# Fitting a helical minibinder to a nuclease-like domain

A tyrosine followed by four glycines marks the binding site on our target, a PD-(D/E)XK endonuclease-like domain-containing protein from Hyphomicrobiales. All structures and binding effects here are computed predictions, not experimental findings.

Target: MKAPRITKSVFENEAALCSAFIAALPEGWTAYPETAGFDILLVRGADGAQIGVEAKMTLNAKVLLQAVEGIYGGGGEHRDGPDFRAVLVPFGTAGVEMKGIARYVGATVIECRAADEGDKETERQVAKYGEYYRRHATRDYKPFTPELPKPDDYCDWREAWIDFCPLQRCPVPDYVPDVAAGASGPSQLSAWKIKAIKICVILEKRGWVAGVDFVHIGIDRKRWLDMWWLQPRQGMRGHYVAGRSPLDLRRQHPVNFAQIEADYEKWKPADPAPAVQEALI

Starting 91-residue binder: MSEEEERERRERTLAHELAILMLKIYVEFQEEAENDPDSPPDPSTMSAEELLQYIQADIAAFEEEGYSEEKLRRFARGFRRRPRRWRRRRR

Here is the predicted structure of the unmutated complex.
């Protein structure tokens, strides 16, 4: 009986696949996990070009549709979205027919290897062809294929990447979300959460928040009181302190919370002249 | 962008639109088959190979007849009617 060949060095789940892919990204690309409705939104720093990536353990019709959905506005004028669409799968798990369909719908199939797969492939080839192969194999290793599109590449129909030329690109959050891409039940970093974290930072630094702070940040106060996240401050009309069910965004987004807190001097409310700050915002 | 480049881009867009509509119809059929309480899974459900062949044929016909939005809708409508009825009757 041969030893089992199924060592679990290949990806266990979509989150592991996404993690390996993100770790292998070339310089000049930023990955935004769980952003704009994609498992990963990639943004090219040079010109802001975007790739919407859907991750799956096998290439199927549903994930292909998810990747390309929304390109055509139907009766609407909005063809908003990323410049490129992709499906991310483990290397060797995509069937030839599904890759053919992907080409027709304009989705790029990214096949990603485990971090140690290049070393293992090299050892297999050396065992078969001899030690001479080792020198050439390391130069040919690619953590994923195809290469991401470059700003001066001719990306067209017959190449690996199809530019959909969107009317508007996806909105990109001010902070890279501190969540794992492809994880079951991920907590997204929304524009509302960023604003809510700012309110929480004011509360921690000052000990209270006021209605003018909500206007300055641009977030509605009513829910905070209705949900008991805040309560009126005793003896100080119009001031609020932590309620009996305080909102714990530091636990949900610890890295993003710290980033927003570190930027406090850039976004903090003006000392009690809130009308000036609101008019400027 | 030259006038020739813009025309070629529009034609590629229409071809992609047709392929995406066909993929959407295919996924709808699969979901209907999975959720139909009165129908067991259909063993003759269109395979990925069959879908690819339909896409290739319709794109080739679309290219031959000339790209237009009217023709795109006609090809997609024909695809929607044929696979659904054929698969149900083969059960």
């Amino acid at each position: 009986m041969k030893a089992p060949r199924i060592t679990k060095s290949v990806f266990e789940n979509e989150a592991a696949l996404c993690s390996a892919f993100i770790a292998a990204l070339p310089e000049g690309w930023t990955a935004y996990p769980e952003t704009a409705g994609f498992d990963i939104l990639l943004v090219r720093g040079a010109d802001g070009a975007q790739i919407g990536v859907e991750a799956k353990m096998t290439l199927n019709a549903k994930v292909l549709l998810q990747a390309v959905e929304g390109i055509y506005g139907g009766g609407g004028e909005h063809r908003d979205g990323p410049d490129f669409r992709a499906v991310l799968v483990p290397f060797g798990t995509a069937g030839v027919e599904m890759k053919g369909i992907a080409r027709y719908v304009g989705a790029t199939v990214i096949e990603c290897r485990a971090a140690d797969e290049g070393d293992k492939e090299t050892e297999r080839q050396v065992a078969k062809y001899g030690e001479y192969y080792r020198r050439h194999a390391t130069r040919d290793y690619k953590p994923f294929t195809p290469e991401l599109p470059k700003p001066d590449d001719y990306c067209d129909w017959r190449e690996a990447w199809i530019d959909f030329c969107p009317l508007q690109r996806c909105p990109v959050p001010d902070y890279v979300p501190d969540v794992a891409a492809g994880a079951s039940g991920p907590s997204q970093l929304s524009a509302w959460k960023i604003k809510a974290i700012k309110i929480c930072v004011i509360l921690e630094k000052r000990g209270w928040v006021a209605g003018v702070d909500f206007v300055h940040i641009g977030i509605d106060r009513k829910r905070w009181l209705d949900m008991w996240w805040l309560q009126p401050r005793q003896g100080m009309r119009g001031h609020y302190v932590a309620g009996r069910s305080p909102l714990d965004l530091r636990r949900q987004h610890p890295v993003n919370f710290a980033q927003i807190e570190a930027d406090y001097e850039k976004w903090k409310p003006a000392d009690p002249a809130p009308a000036v700050q609101e008019a400027l915002i | 962008m030259s006038e020739e480049e813009e025309r070629e881009r529009r034609e590629r867009t229409l071809a992609h639109e047709l392929a995406i509509l066909m993929l959407k119809i295919y996924v709808e059929f699969q979901e209907e088959a999975e959720n139909d309480p009165d129908s067991p899974p259909d063993p003759s459900t269109m395979s990925a190979e069959e879908l690819l062949q339909y896409i290739q044929a319709d794109i080739a016909a679309f290219e031959e007849e000339g790209y237009s939005e009217e023709k795109l809708r006609r090809f997609a409508r024909g695809f929607r009617r044929r696979p659904r009825r054929w698969r149900r009757r083969r059960r």

The binder's first helix runs past that tyrosine, Tyr72, and across target Ala61, Leu64, Leu65, Val68 and Val105. Its second helix covers target Ile101 and Tyr104. Each mutant is built on and compared with the template, the best binder so far.

## 1. Ser68→Thr/Arg87→Met

Binder Ser68, in a loop, and Arg87, in helix 3, make no lasting contact with the target. The mutant is predicted to be a better binder and becomes the template. Neither new side chain engages the target, so the contacts leave the gain unexplained.

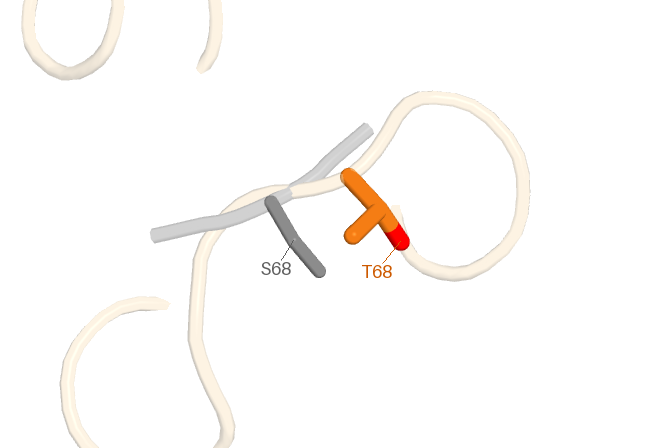
Ser68→Thr, old side chain gray and new orange; target residues, blue in the close-ups, are here too distant to draw. The close-ups each come from a single predicted structure, whose polar contacts are dashed; only those that persist from model to model count as bonds in the text.

## 2. Leu21→Ala/Arg73→Glu

Binder Leu21 (helix 1) and Arg73 (helix 3) also lack target partners. These changes are expected to weaken binding greatly and are dropped. Both positions stay off the interface, while binder Leu14 gains contact with target Gly76. Lost leucine bulk or the reversed charge may disturb the binder's own fold.

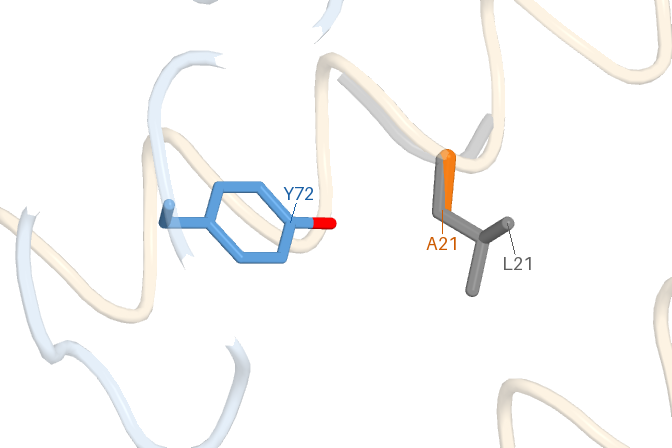
Leu21→Ala, with target Tyr72.

## 3. Thr13→Ala/Pro43→Gly

Binder Thr13, in helix 1, initially touched target Tyr72 but has no persistent partner in this template; nor does Pro43, in a binder loop. The predicted effect is positive, and both changes are kept. Ala13 nestles against target Tyr72 and Gly76, and binder His16 gains a hydrogen bond to that tyrosine. A smaller side chain may let the target loop settle closer, though Gly43 could also contribute.

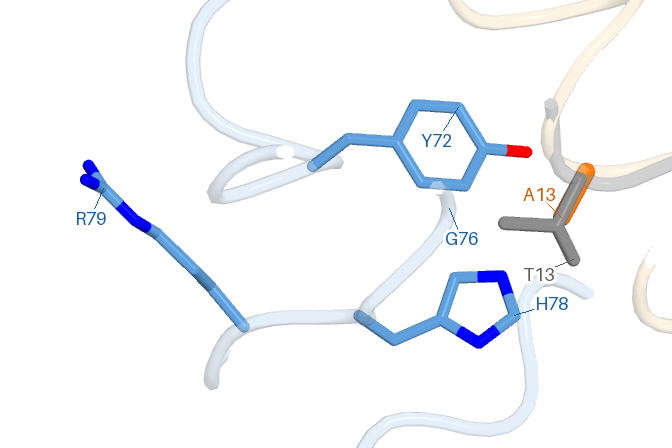
Thr13→Ala, with target Tyr72, Gly76, His78 and Arg79.

## 4. Ala19→Phe

Binder Ala19, in helix 1, rests on target Tyr104 and Val105. The mutant is modelled as a poorer binder and is set aside. Phe19 touches only Tyr104, and binder Leu52 loses target Glu97. The ring is probably too large for a space that suits a methyl group.

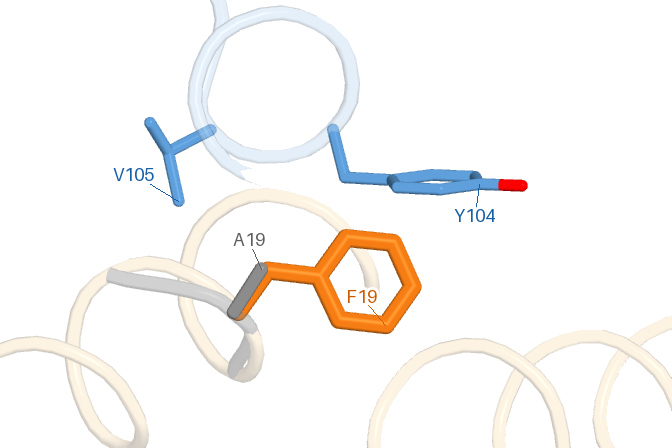
Ala19→Phe, with target Tyr104 and Val105.

## 5. Glu17→Asp/Tyr26→Gln

In binder helix 1, Glu17 lies against target Tyr72 and hydrogen-bonds to the backbone of Gly74, Gly75 and Gly76, while binder Tyr26 touches target Ala61. The pair is expected to weaken binding sharply, so the template stands.

The shorter Asp17 keeps only the Gly75 hydrogen bond, though it adds a salt bridge to target Arg79. Gln26 disengages, and binder Ala13 and His16 lose target Tyr72. Either change could be responsible.

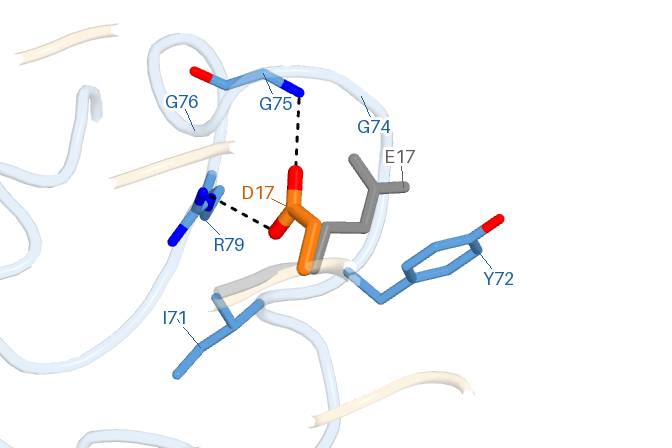
Glu17→Asp, with target Tyr72, Gly74 to Gly76 and Arg79.

## 6. Glu69→Thr

Binder Glu69, in helix 3, leans on target Gly75. The computed effect is neutral, and the change is not kept. Threonine makes the same contact, suggesting that it needs no charge.

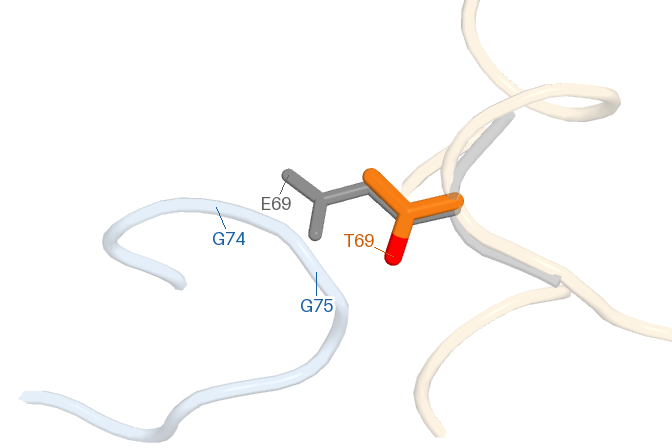
Glu69→Thr, with target Gly74 and Gly75.

## 7. Arg10→Ser

Binder Arg10, in helix 1, hydrogen-bonds to the backbone of target Gly75. The mutant is predicted to be on par with the template, which stays. Serine loses the bond, so it probably adds little, perhaps because water can replace it.

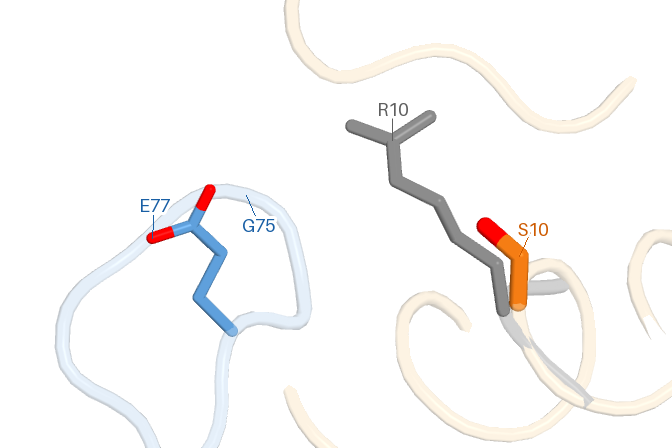
Arg10→Ser, with target Gly75 and Glu77.

## 8. Glu31→Ser/Leu51→Thr

Binder Glu31 (helix 1) forms a salt bridge with target Lys62, and binder Leu51 (helix 2) meets target Ile101. These changes are expected to weaken binding severely and are discarded. Ser31 loses the bridge. Thr51 still reaches Ile101 but, being smaller and more polar, may cover it less well. The two costs cannot be separated here.

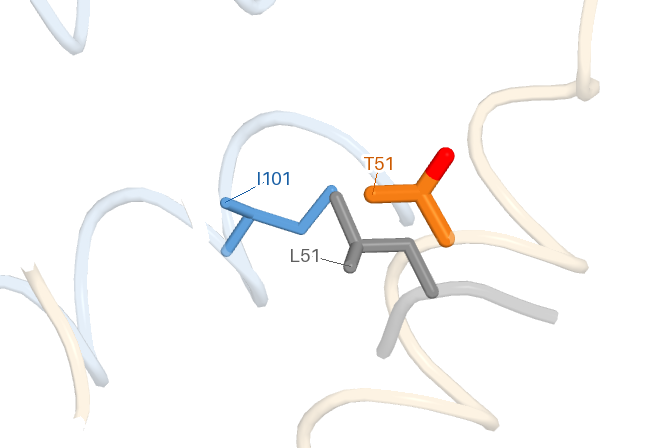
Leu51→Thr, with target Ile101.

## 9. Glu17→Arg/Ile20→Lys

Binder Glu17 holds the target's glycine loop, and Ile20, a turn along, contacts target Val68, Tyr72 and Val105. The predicted effect is neutral, leaving the template unchanged.

Arg17 keeps Tyr72 but gives up the glycine hydrogen bonds, while Lys20 bonds to the backbone of target Val68 and Ile71. The new bonds may offset the lost ones.

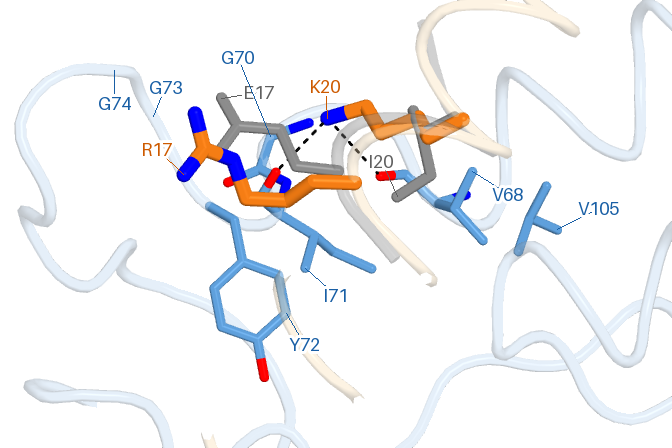
Glu17→Arg/Ile20→Lys, with target Val68, Ile71, Tyr72, Gly74 and Val105.

## 10. Leu14→Val/Glu31→Ser

In helix 1, binder Leu14 covers target Gly75 and Gly76, and binder Glu31 pairs with target Lys62. The mutant is predicted to bind more poorly and is dropped. Val14 only grazes the glycines and the salt bridge disappears. Either loss may matter, and new contacts, including binder Arg12 on target Trp157, apparently fail to compensate.

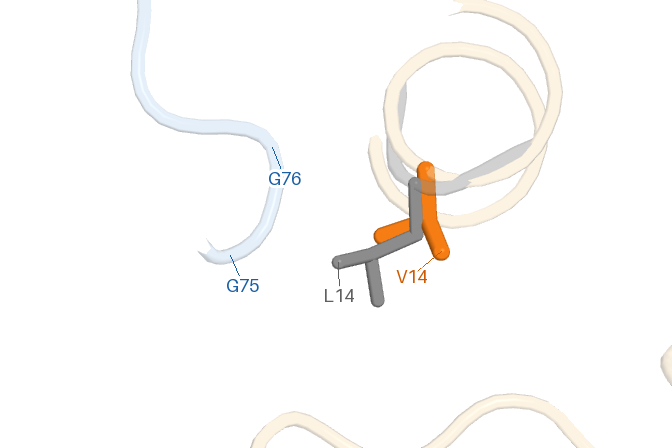
Leu14→Val, with target Gly75 and Gly76.

## 11. Ile20→Arg

Binder Ile20 sits among target Val68, Tyr72 and Val105. Arginine is expected to leave binding about as it is, and is not adopted. It lies along target Val68, Ile71 and Val105, its aliphatic stem plausibly standing in for isoleucine. Binder His16 trades its bond to target Tyr72 for one to the Tyr104 backbone.

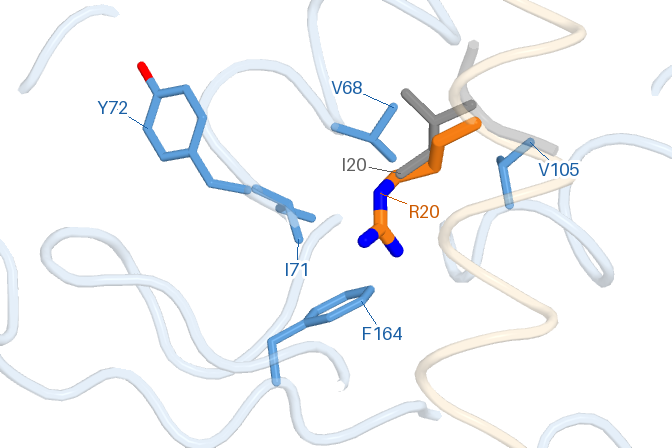
Ile20→Arg, with target Val68, Ile71, Tyr72, Val105 and Phe164.

## 12. Leu14→Met/Ala19→Leu

Binder Leu14 contacts target Gly75 and Gly76, and binder Ala19 contacts target Tyr104 and Val105. The modelled effect is negative, so neither change is kept. Met14 retains only Gly75, and Leu19 and its neighbour Ile20 both lose target Val105. This echoes Phe19 and suggests crowding, although methionine may share the blame.

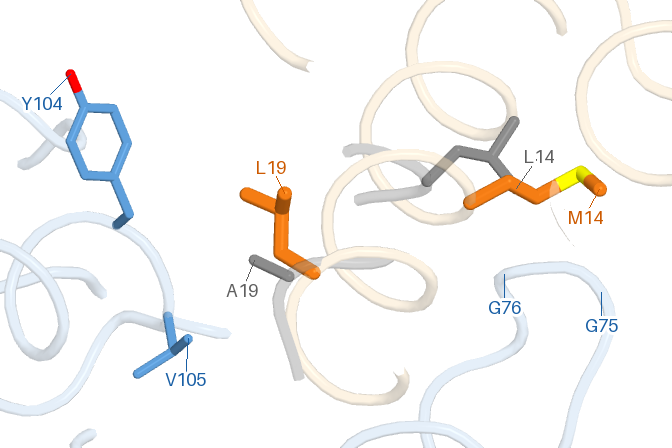
Leu14→Met/Ala19→Leu, with target Gly75, Gly76, Tyr104 and Val105.

## 13. Glu31→Asp

This change shortens the binder acid that pairs with target Lys62. Predicted binding is on par with the template, which keeps glutamate. Asp31 preserves the salt bridge, so charge seems to matter more than length.

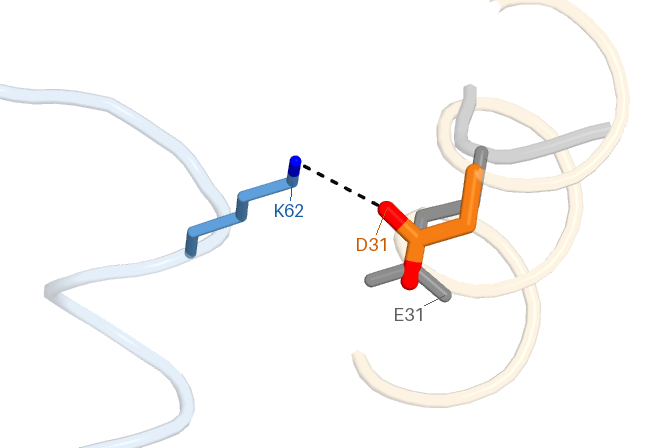
Glu31→Asp, with target Lys62.

## 14. Leu14→Ile/Glu69→Met

Binder Leu14 and Glu69 both touch target Gly75, and the leucine also reaches Gly76. The pair is expected to weaken binding and is rejected. Ile14 leaves the loop, Met69 merely brushes Gly76, and binder His16 loses its hydrogen bond to target Tyr72. Isoleucine's branch near the backbone may fit poorly, as valine's might, but its effect is not isolated.

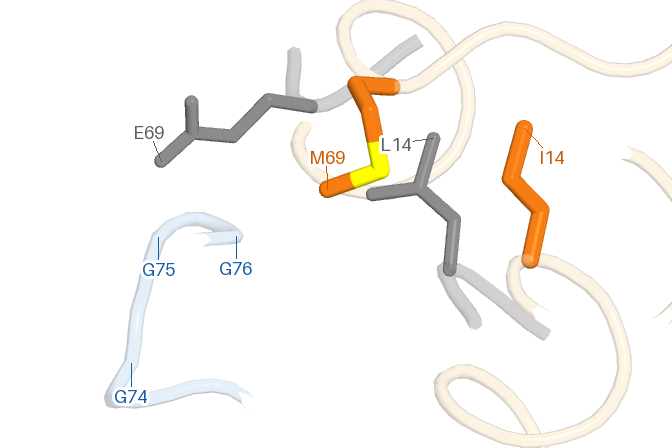
Leu14→Ile/Glu69→Met, with target Gly74, Gly75 and Gly76.

## 15. Ala48→Val

Binder Ala48, in helix 2, skims target Glu97, Met98 and Ile101. The computed effect is neutral, and alanine stays. Valine makes firmer contact with Glu97 and Met98, but extra packing here seems to be worth little.

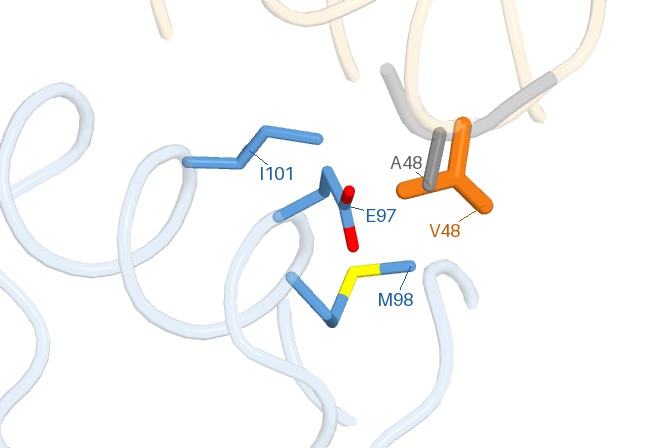
Ala48→Val, with target Glu97, Met98 and Ile101.

## 16. Pro83→Tyr

Binder Pro83, in helix 3, has no stable target partner. The mutant is predicted to bind better and becomes the template. Tyr83 is also off the interface, so contacts offer no explanation. Proline lacks the amide hydrogen used in helical hydrogen bonds, and replacing it may steady the helix.

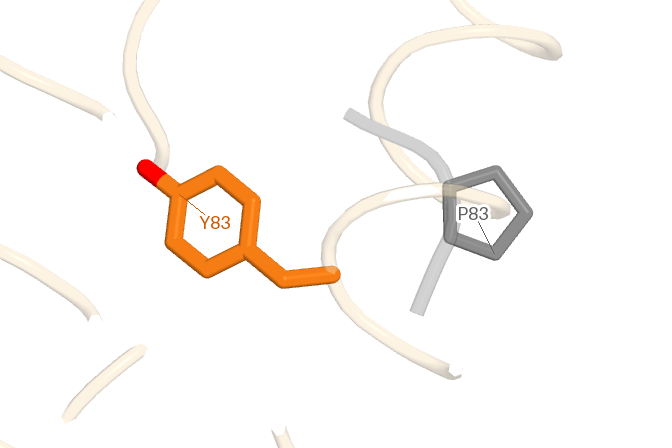
Pro83→Tyr, with the old binder overlaid on the new pose and no target residue near enough to draw.

## 17. Leu23→Asn/Ile55→Leu

Binder Leu23 (helix 1) nests among target Ala61, Leu64, Leu65 and Val105, and binder Ile55 (helix 2) meets target Ile101 and Tyr104. The changes are expected to weaken binding drastically and are dropped. The binder adopts a different pose, with neither new residue holding the target. A polar amide in a hydrophobic patch is the likelier cause, though Leu55 may contribute.

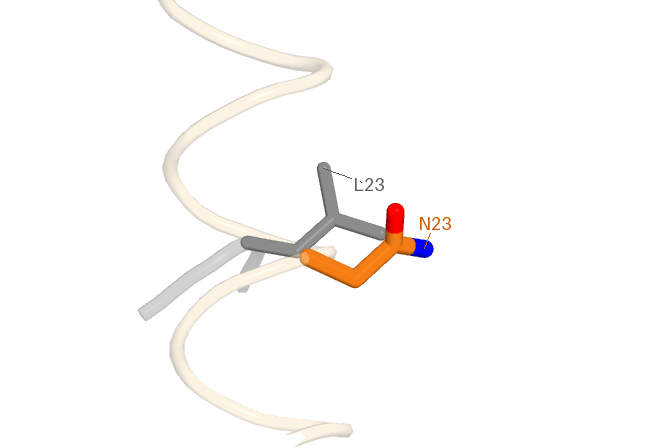
Leu23→Asn, with the old binder overlaid on the new pose and no target residue near enough to draw.

## What the target wants

The best design is mutant 16, carrying Thr13→Ala/Pro43→Gly/Ser68→Thr/Pro83→Tyr/Arg87→Met. It is predicted to bind far better than the starting design, with a confidently modelled interface.

Final binder: MSEEEERERRERALAHELAILMLKIYVEFQEEAENDPDSPPDGSTMSAEELLQYIQADIAAFEEEGYTEEKLRRFARGFRRRYRRWMRRRR

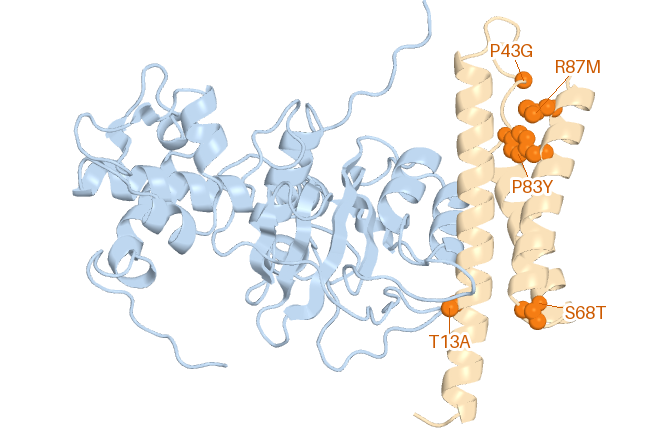
The final complex, target pale blue and binder pale orange, with side chains that differ from the start as orange spheres.

The predictions favor a hydrophobic centre. Binder Leu23, Tyr26 and Val27 cover the patch around target Ala61 and Leu65, while binder Leu51, Leu52, Ile55 and Ile59 cover target Ile101 and Tyr104. Polar replacements at binder positions 23, 26 and 51 all accompany large predicted losses, though each comes with a second change. Position 19 favors alanine over bulkier residues.

Against target Tyr72 and the glycine loop, the favored binder presents Ala13, Leu14, His16 and Glu17, combining close packing with hydrogen bonds. The evidence at 13, 14 and 17 comes from paired changes, and His16 is never varied. Binder position 20 tolerates arginine, or lysine together with Arg17. Opposite target Lys62, either acid serves at position 31, and positions 10, 48 and 69 allow some freedom.

The predictions argue against crowding position 19, replacing Leu14, removing the acid at 31 or making the centre polar. Of the five retained changes, only Ala13 touches the target, so the binder's own fold probably deserves as much attention as its contacts.